Scientist: The target is a DUF1330 domain-containing protein from Gammaproteobacteria: MAVIMVSTLKVKDWDLLAEYRKGAGPIVRGHGGELLGRSNAPECLHGTPADSVVLFRFPSREAVDVWLNDPEYAKLKPLRDRAADITLLVIDAPAP

The starting binder is a nanobody, numbered sequentially along its chain: QVQLVESGGALVQPGGSLRLSCAASGFISSIALIRWYRQAPGKEREWVAGILTRDGFTSYEDSVKGRFTISRDDARNTVYLQMNSLKPEDTAVYYCAAMARRRGSPTAFENYWGQGTQVTVSS

Predicted complex (target, then binder):
């Protein structure tokens, strides 16, 4: 069952975030992640704003776990943490 | 652990085709993902294509999409990279990598690498 991963970011350094994304993009795609949308200026209609929001579709909930535990991705975690405070959420995707 | 052996690299003319093979052995049931990478002289290694072993889902780097196809033969424990419409910029050493669960741990993963196979696209 496919899932959607929602990432909300409180950005600390936009240049470091761009560097992180350059490295992370191919890794996410190699785990079957498909970018559905991204905003670096999401409109906050109510509640706590985020500086950036990213949505990926993954082929399964397990694919997200495999990605998060990839040693190649682990190399990017120090850069990620310097770039932003990140919240990752997963929801079920509608069946195709 | 997991061992990987690449084969099929060769010299070809632009527009030609090659099929690379990545034969896996050892604790192959632990493999979650097989990826192809390539590295041209003086450049960083870059991801090319991948296949998730559970779902069979395939993905490709943009510059090879439509030209390269990753597939697998479970009976031979082999993953293939079919490369069509080859260009001089595809010249590189191609590496197969397997992301596999460490024995005895469902959450620890390691990446295993083959030795590489040279692909040269030249007139």

Colleague: Every structure and outcome here reflects a computed view of the interface, not a laboratory measurement.

Scientist: Do the binder substitutions L52F in CDR2 and M99V in CDR3 strengthen or weaken the complex?

Colleague: They are predicted to weaken it. Binder L52 only grazes target H31, G32, P59 and A63, while binder M99 rests against target H31, V66 and D70. The shorter valine may not reach that surface, but the variant has no reliable pose, and neither substitution is isolated.

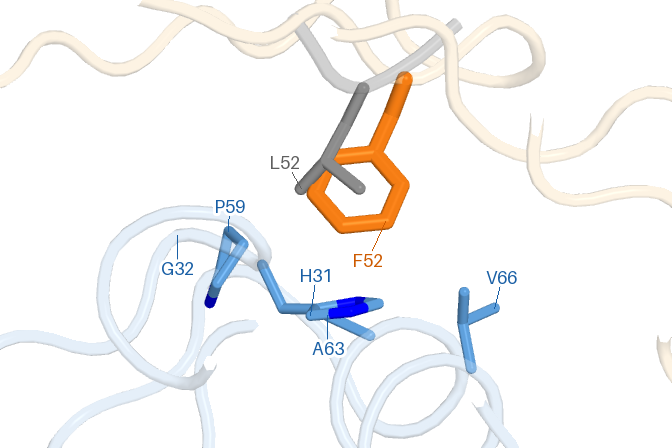
L52F, with the old side chain gray, the new one orange, and target H31, G32, P59, A63 and V66 blue. These views use one predicted model apiece and draw its polar contacts as dashes; only those that persist from model to model count as bonds in the text.

Scientist: For binding, is R35Y in CDR1 an upgrade or a downgrade?

Colleague: A large predicted downgrade. Binder R35 forms a salt bridge with target D70, and the variant cannot be placed with confidence. Tyrosine is uncharged, so losing that pairing is a likely cause.

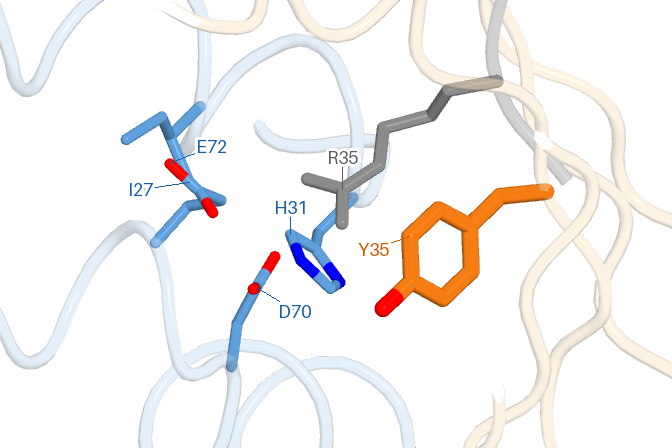
R35Y with target I27, H31, D70 and E72.

Scientist: Is the R35N, F57Q and M99K variant expected to bind less well than the running best?

Colleague: Yes, much weaker binding is predicted. It gives up the R35 charge and the hydrophobic M99, along with the CDR2 ring that lies on target G32 and P59. No dependable pose emerges, and the blame cannot be divided.

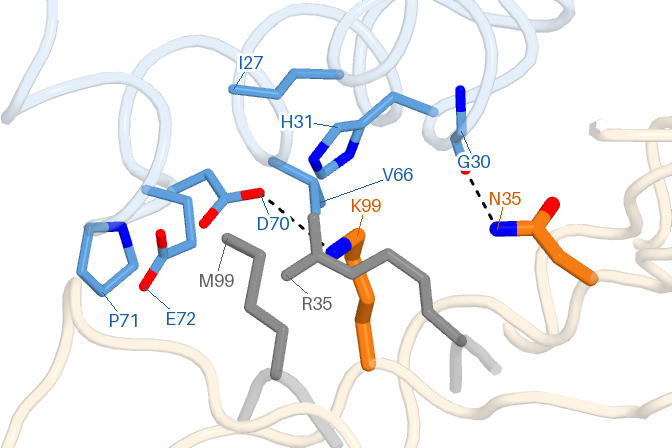
M99K and R35N with target residues including H31, V66 and D70.

Scientist: Is it true that F109Y in CDR3 would leave binding unaffected?

Colleague: Yes, essentially, in the prediction. Either ring sits against target N69, and tyrosine also reaches target P71. The added hydroxyl seems tolerated without benefit, so the starting design remains the running best.

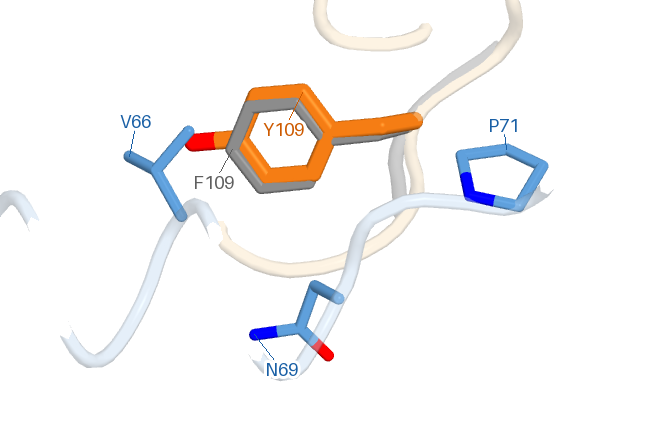
F109Y with target V66, N69 and P71.

Scientist: Does R54A in CDR2 strengthen or weaken the complex?

Colleague: Neither, as modelled. Alanine loses arginine's packing and salt bridge with target E62, and binder D55 loses its hydrogen bond to target S60. These links appear dispensable, perhaps because water competes well for such polar groups. The running best keeps R54.

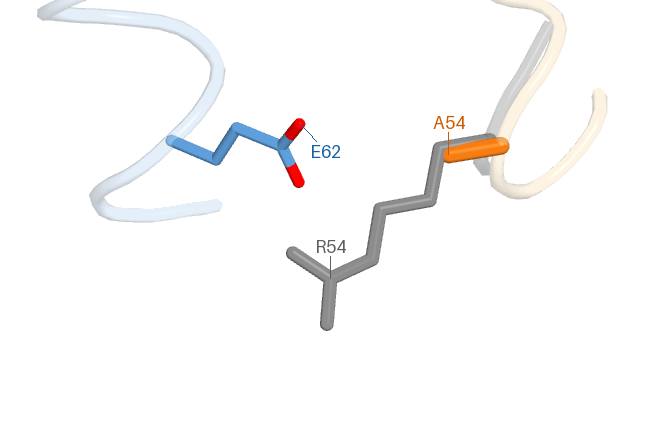
R54A with target E62.

Scientist: Is L52F with T107L and F109Y an upgrade or a downgrade?

Colleague: A predicted upgrade, and the new running best. Binder F52 settles against target H31, P59 and A63, which leucine only skims. In CDR3, Y109 lies on target V66 and N69, while position 107 still just brushes N69. Binder W47, D55 and F57 lose contact with target P26, S60 and G32, respectively.

Better filling by the larger ring at 52 is plausible, though not isolated. It also hints that M99V is the problem in the first variant.

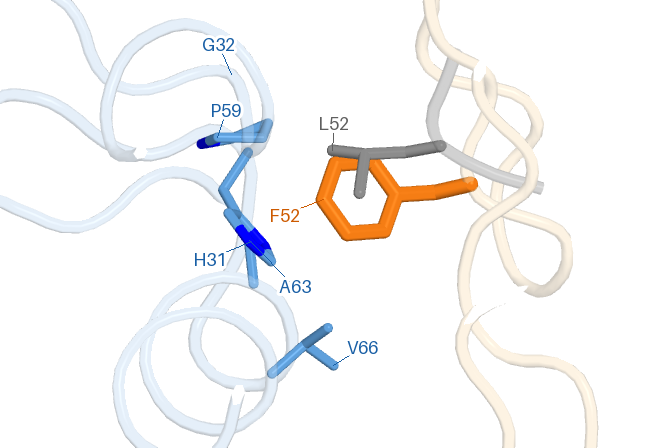
L52F with target H31, G32, P59, A63 and V66.

Scientist: Is weaker binding expected after adding R102L and L107N, both in CDR3?

Colleague: No, better binding is predicted, and both are carried forward. Binder position 102 has no lasting target contact with either side chain, and 107 stays at the fringe of target N69. The contacts do not explain this gain.

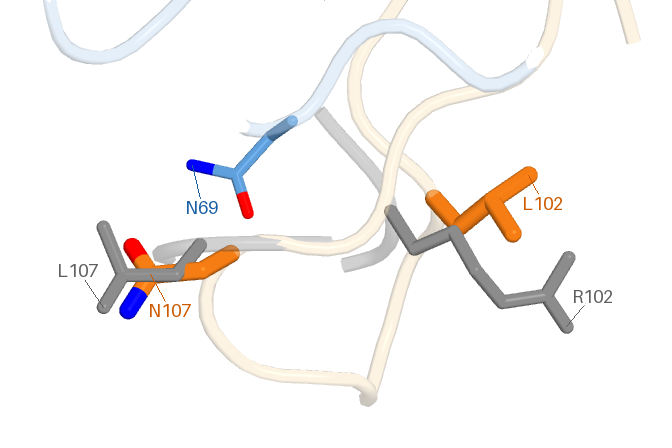
L107N and R102L with target N69.

Scientist: Is it true that F52D with D55P would leave binding unaffected?

Colleague: No, predicted binding drops sharply. In the running best, F52 lies against target H31, A63 and V66, and binder D55 grazes target S60. Neither replacement holds a contact, although binder W47 and M99 pick up target P26 and P71, respectively. A charge probably suits this largely nonpolar patch poorly, and proline may also distort CDR2.

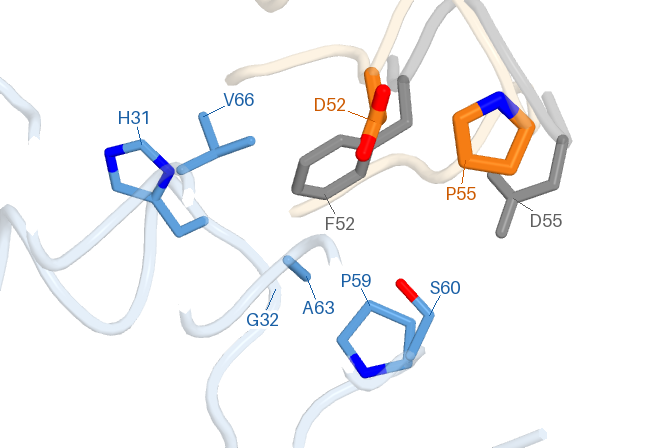
F52D and D55P with target residues including H31, S60, A63 and V66.

Scientist: Does S59F in CDR2 strengthen or weaken the complex?

Colleague: It greatly strengthens the modelled complex and joins the running best. Serine hardly reaches target R29, G30 and G32, whereas phenylalanine lies across target G30, H31 and G32. Glycines leave the backbone exposed, which probably gives a flat ring a good seat. Binder R35 and W47 also gain hydrogen bonds to the backbone of target G30 and P26, respectively.

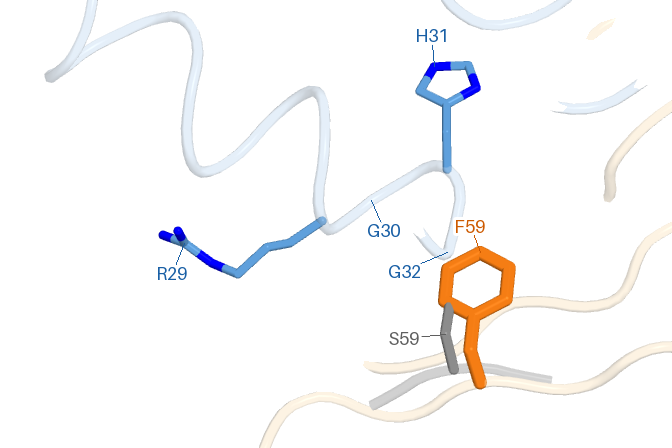
S59F with target R29, G30, H31 and G32.

Scientist: Is F59S with N107T an upgrade or a downgrade?

Colleague: A large predicted downgrade. Serine again only skims the target, and those backbone hydrogen bonds vanish. Binder L33 also leaves target V66, though binder R35 gains a hydrogen bond to target H31. Position 107 brushes target N69 either way. Since this reverses the previous substitution, the missing ring is the likely cause.

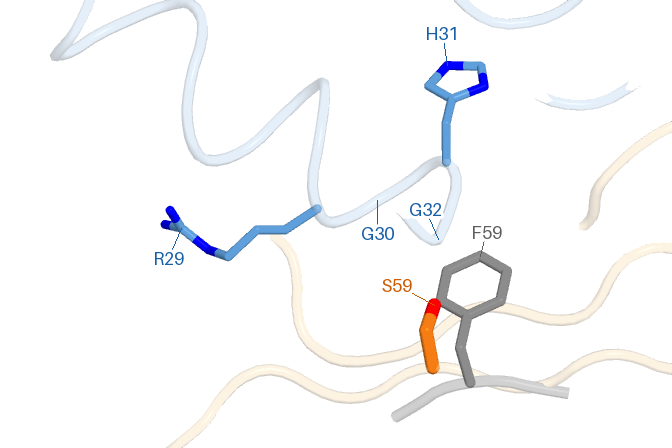
F59S with target R29, G30, H31 and G32.

Scientist: Is R35T with N107T expected to bind less well than the running best?

Colleague: Yes, weaker binding is predicted. Binder T35 scarcely reaches target G30, losing the backbone hydrogen bond there and the salt bridge to target D70. Position 107 stays marginal, and binder M99 gains contact with target P71. R35T is not isolated, but every variant lacking this arginine fares worse, suggesting that its reach and charge matter.

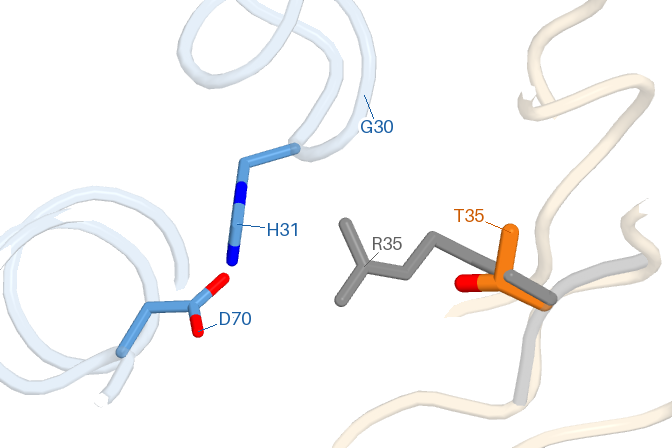
R35T with target G30, H31 and D70.

Scientist: Is it true that F52S would leave binding unaffected?

Colleague: No, computed binding falls steeply. Serine keeps none of the ring's contacts with target H31, P59 and A63. Binder L33 slips off target V66 and binder W47 loses its hydrogen bond to target P26, although binder R35 now presses on target G30. This lone substitution suggests that hydrophobic bulk at 52 also supports the surrounding interface.

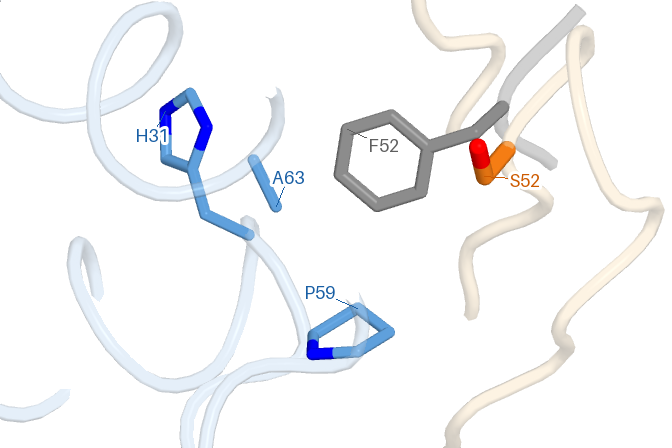
F52S with target H31, P59 and A63.

Scientist: Does Y109F strengthen or weaken the complex?

Colleague: Neither, by prediction, so Y109 stays. Both rings cover target V66 and N69, again suggesting that the hydroxyl adds little. A salt bridge appears between binder R101 and target E62 without a net benefit.

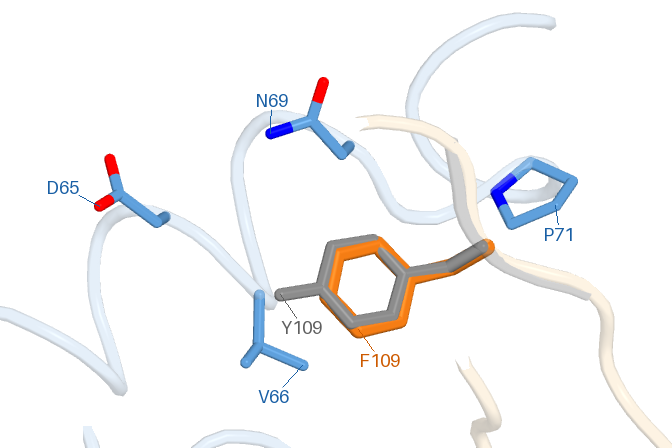
Y109F with target D65, V66, N69 and P71.

Scientist: Is A32N in CDR1 with F59Q an upgrade or a downgrade?

Colleague: A severe predicted downgrade. Binder A32 only grazes target E62 and V66, while binder F59 covers target G30, H31 and G32. Flexible, polar glutamine is probably a poor stand-in for the ring, but the variant has no trustworthy pose, and A32N may contribute.

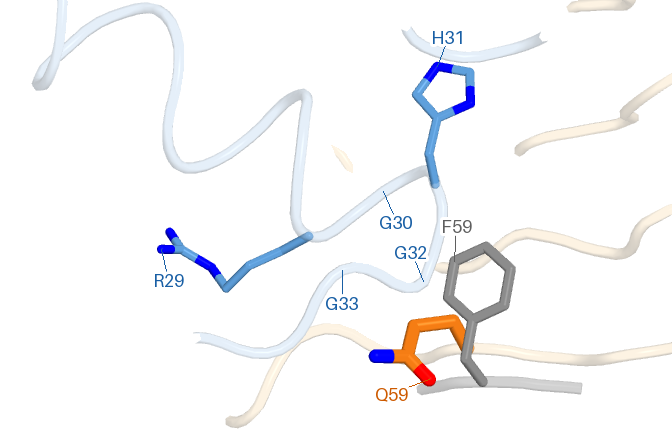
F59Q with target R29 through G33.

Scientist: Is weaker binding expected from L33S in CDR1 with Y109V?

Colleague: Yes, far weaker binding is predicted. Binder L33 rests on target H31 and V66, while serine holds no contact. Binder V109 keeps target N69 but loses V66. Binder M99 also leaves target H31, and the W47 hydrogen bond to target P26 goes, although binder R101 pairs with target E62. Shrinking both side chains probably leaves this patch poorly covered, but their separate effects are unknown.

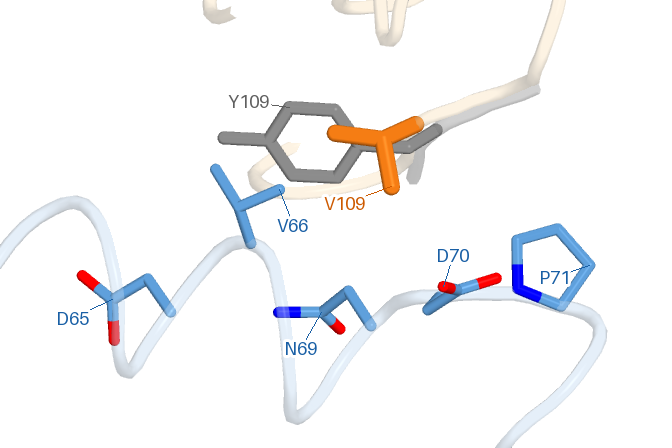
Y109V with target D65, V66, N69, D70 and P71.

Scientist: Is it true that N107S would leave binding unaffected?

Colleague: Yes, predicted binding is essentially unchanged, and N107 stays. Both small polar side chains make only glancing contact with target N69, so there seems little to gain or lose.

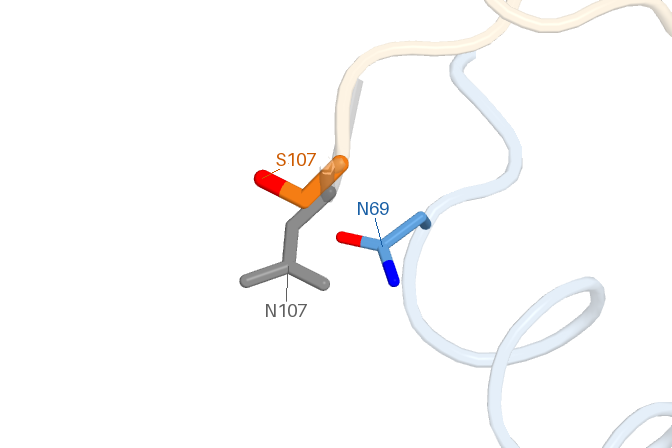
N107S with target N69.

Scientist: Does N111H in CDR3 strengthen or weaken the complex?

Colleague: Neither, as computed, so N111 stays. Histidine preserves the hydrogen bond to target D70 and adds packing against target P71 and E72, while binder L33 loses target V66. The changes may offset each other, or each may matter little.

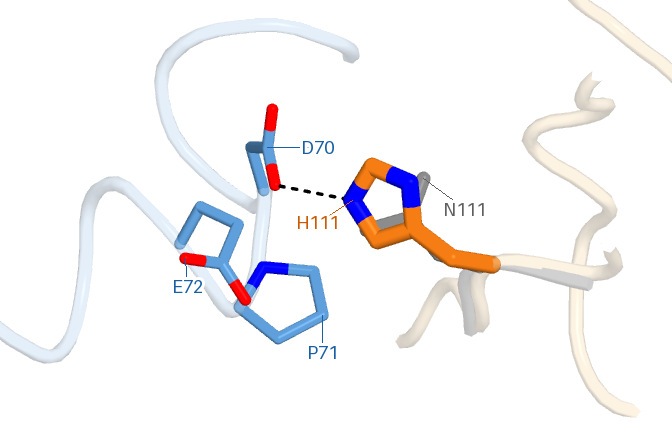
N111H with target D70, P71 and E72.

Scientist: Which design is best overall?

Colleague: The one carrying L52F, S59F, R102L, T107N and F109Y, which has a confidently modelled interface and is predicted to bind far better than the start: QVQLVESGGALVQPGGSLRLSCAASGFISSIALIRWYRQAPGKEREWVAGIFTRDGFTFYEDSVKGRFTISRDDARNTVYLQMNSLKPEDTAVYYCAAMARLRGSPNAYENYWGQGTQVTVSS

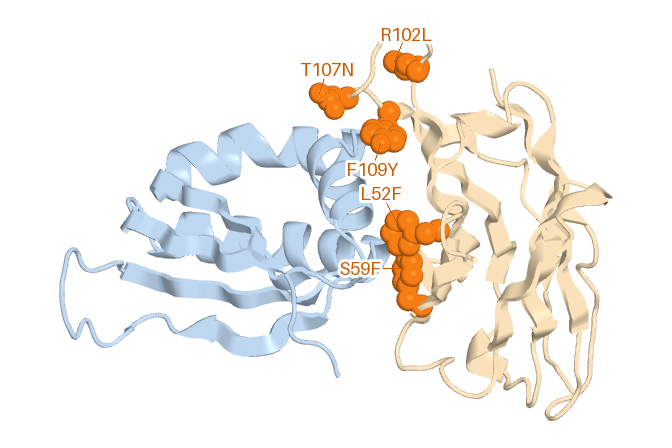
The final complex, with the target pale blue, the binder pale orange and side chains that differ from the start as orange spheres.

Scientist: What does this target want from a binder?

Colleague: The predictions favor aromatic rings around target H31, with binder F59 over target G30 to G32 and binder F52 against target H31, P59 and A63. They also favor arginine at binder position 35, reaching both target D70 and the G30 backbone.

On less direct evidence, they favor sizeable hydrophobic side chains around target V66, supplied by binder L33, M99 and either tyrosine or phenylalanine at 109. Binder position 111 can hydrogen-bond to target D70 as asparagine or histidine. Framework W47 contacts target P26, R29 and G30, but is never varied.

Salt bridges to target E62 appear optional. The changes to avoid are small or polar side chains at binder positions 52 and 59, replacing R35, and trimming the side chains that cover target V66.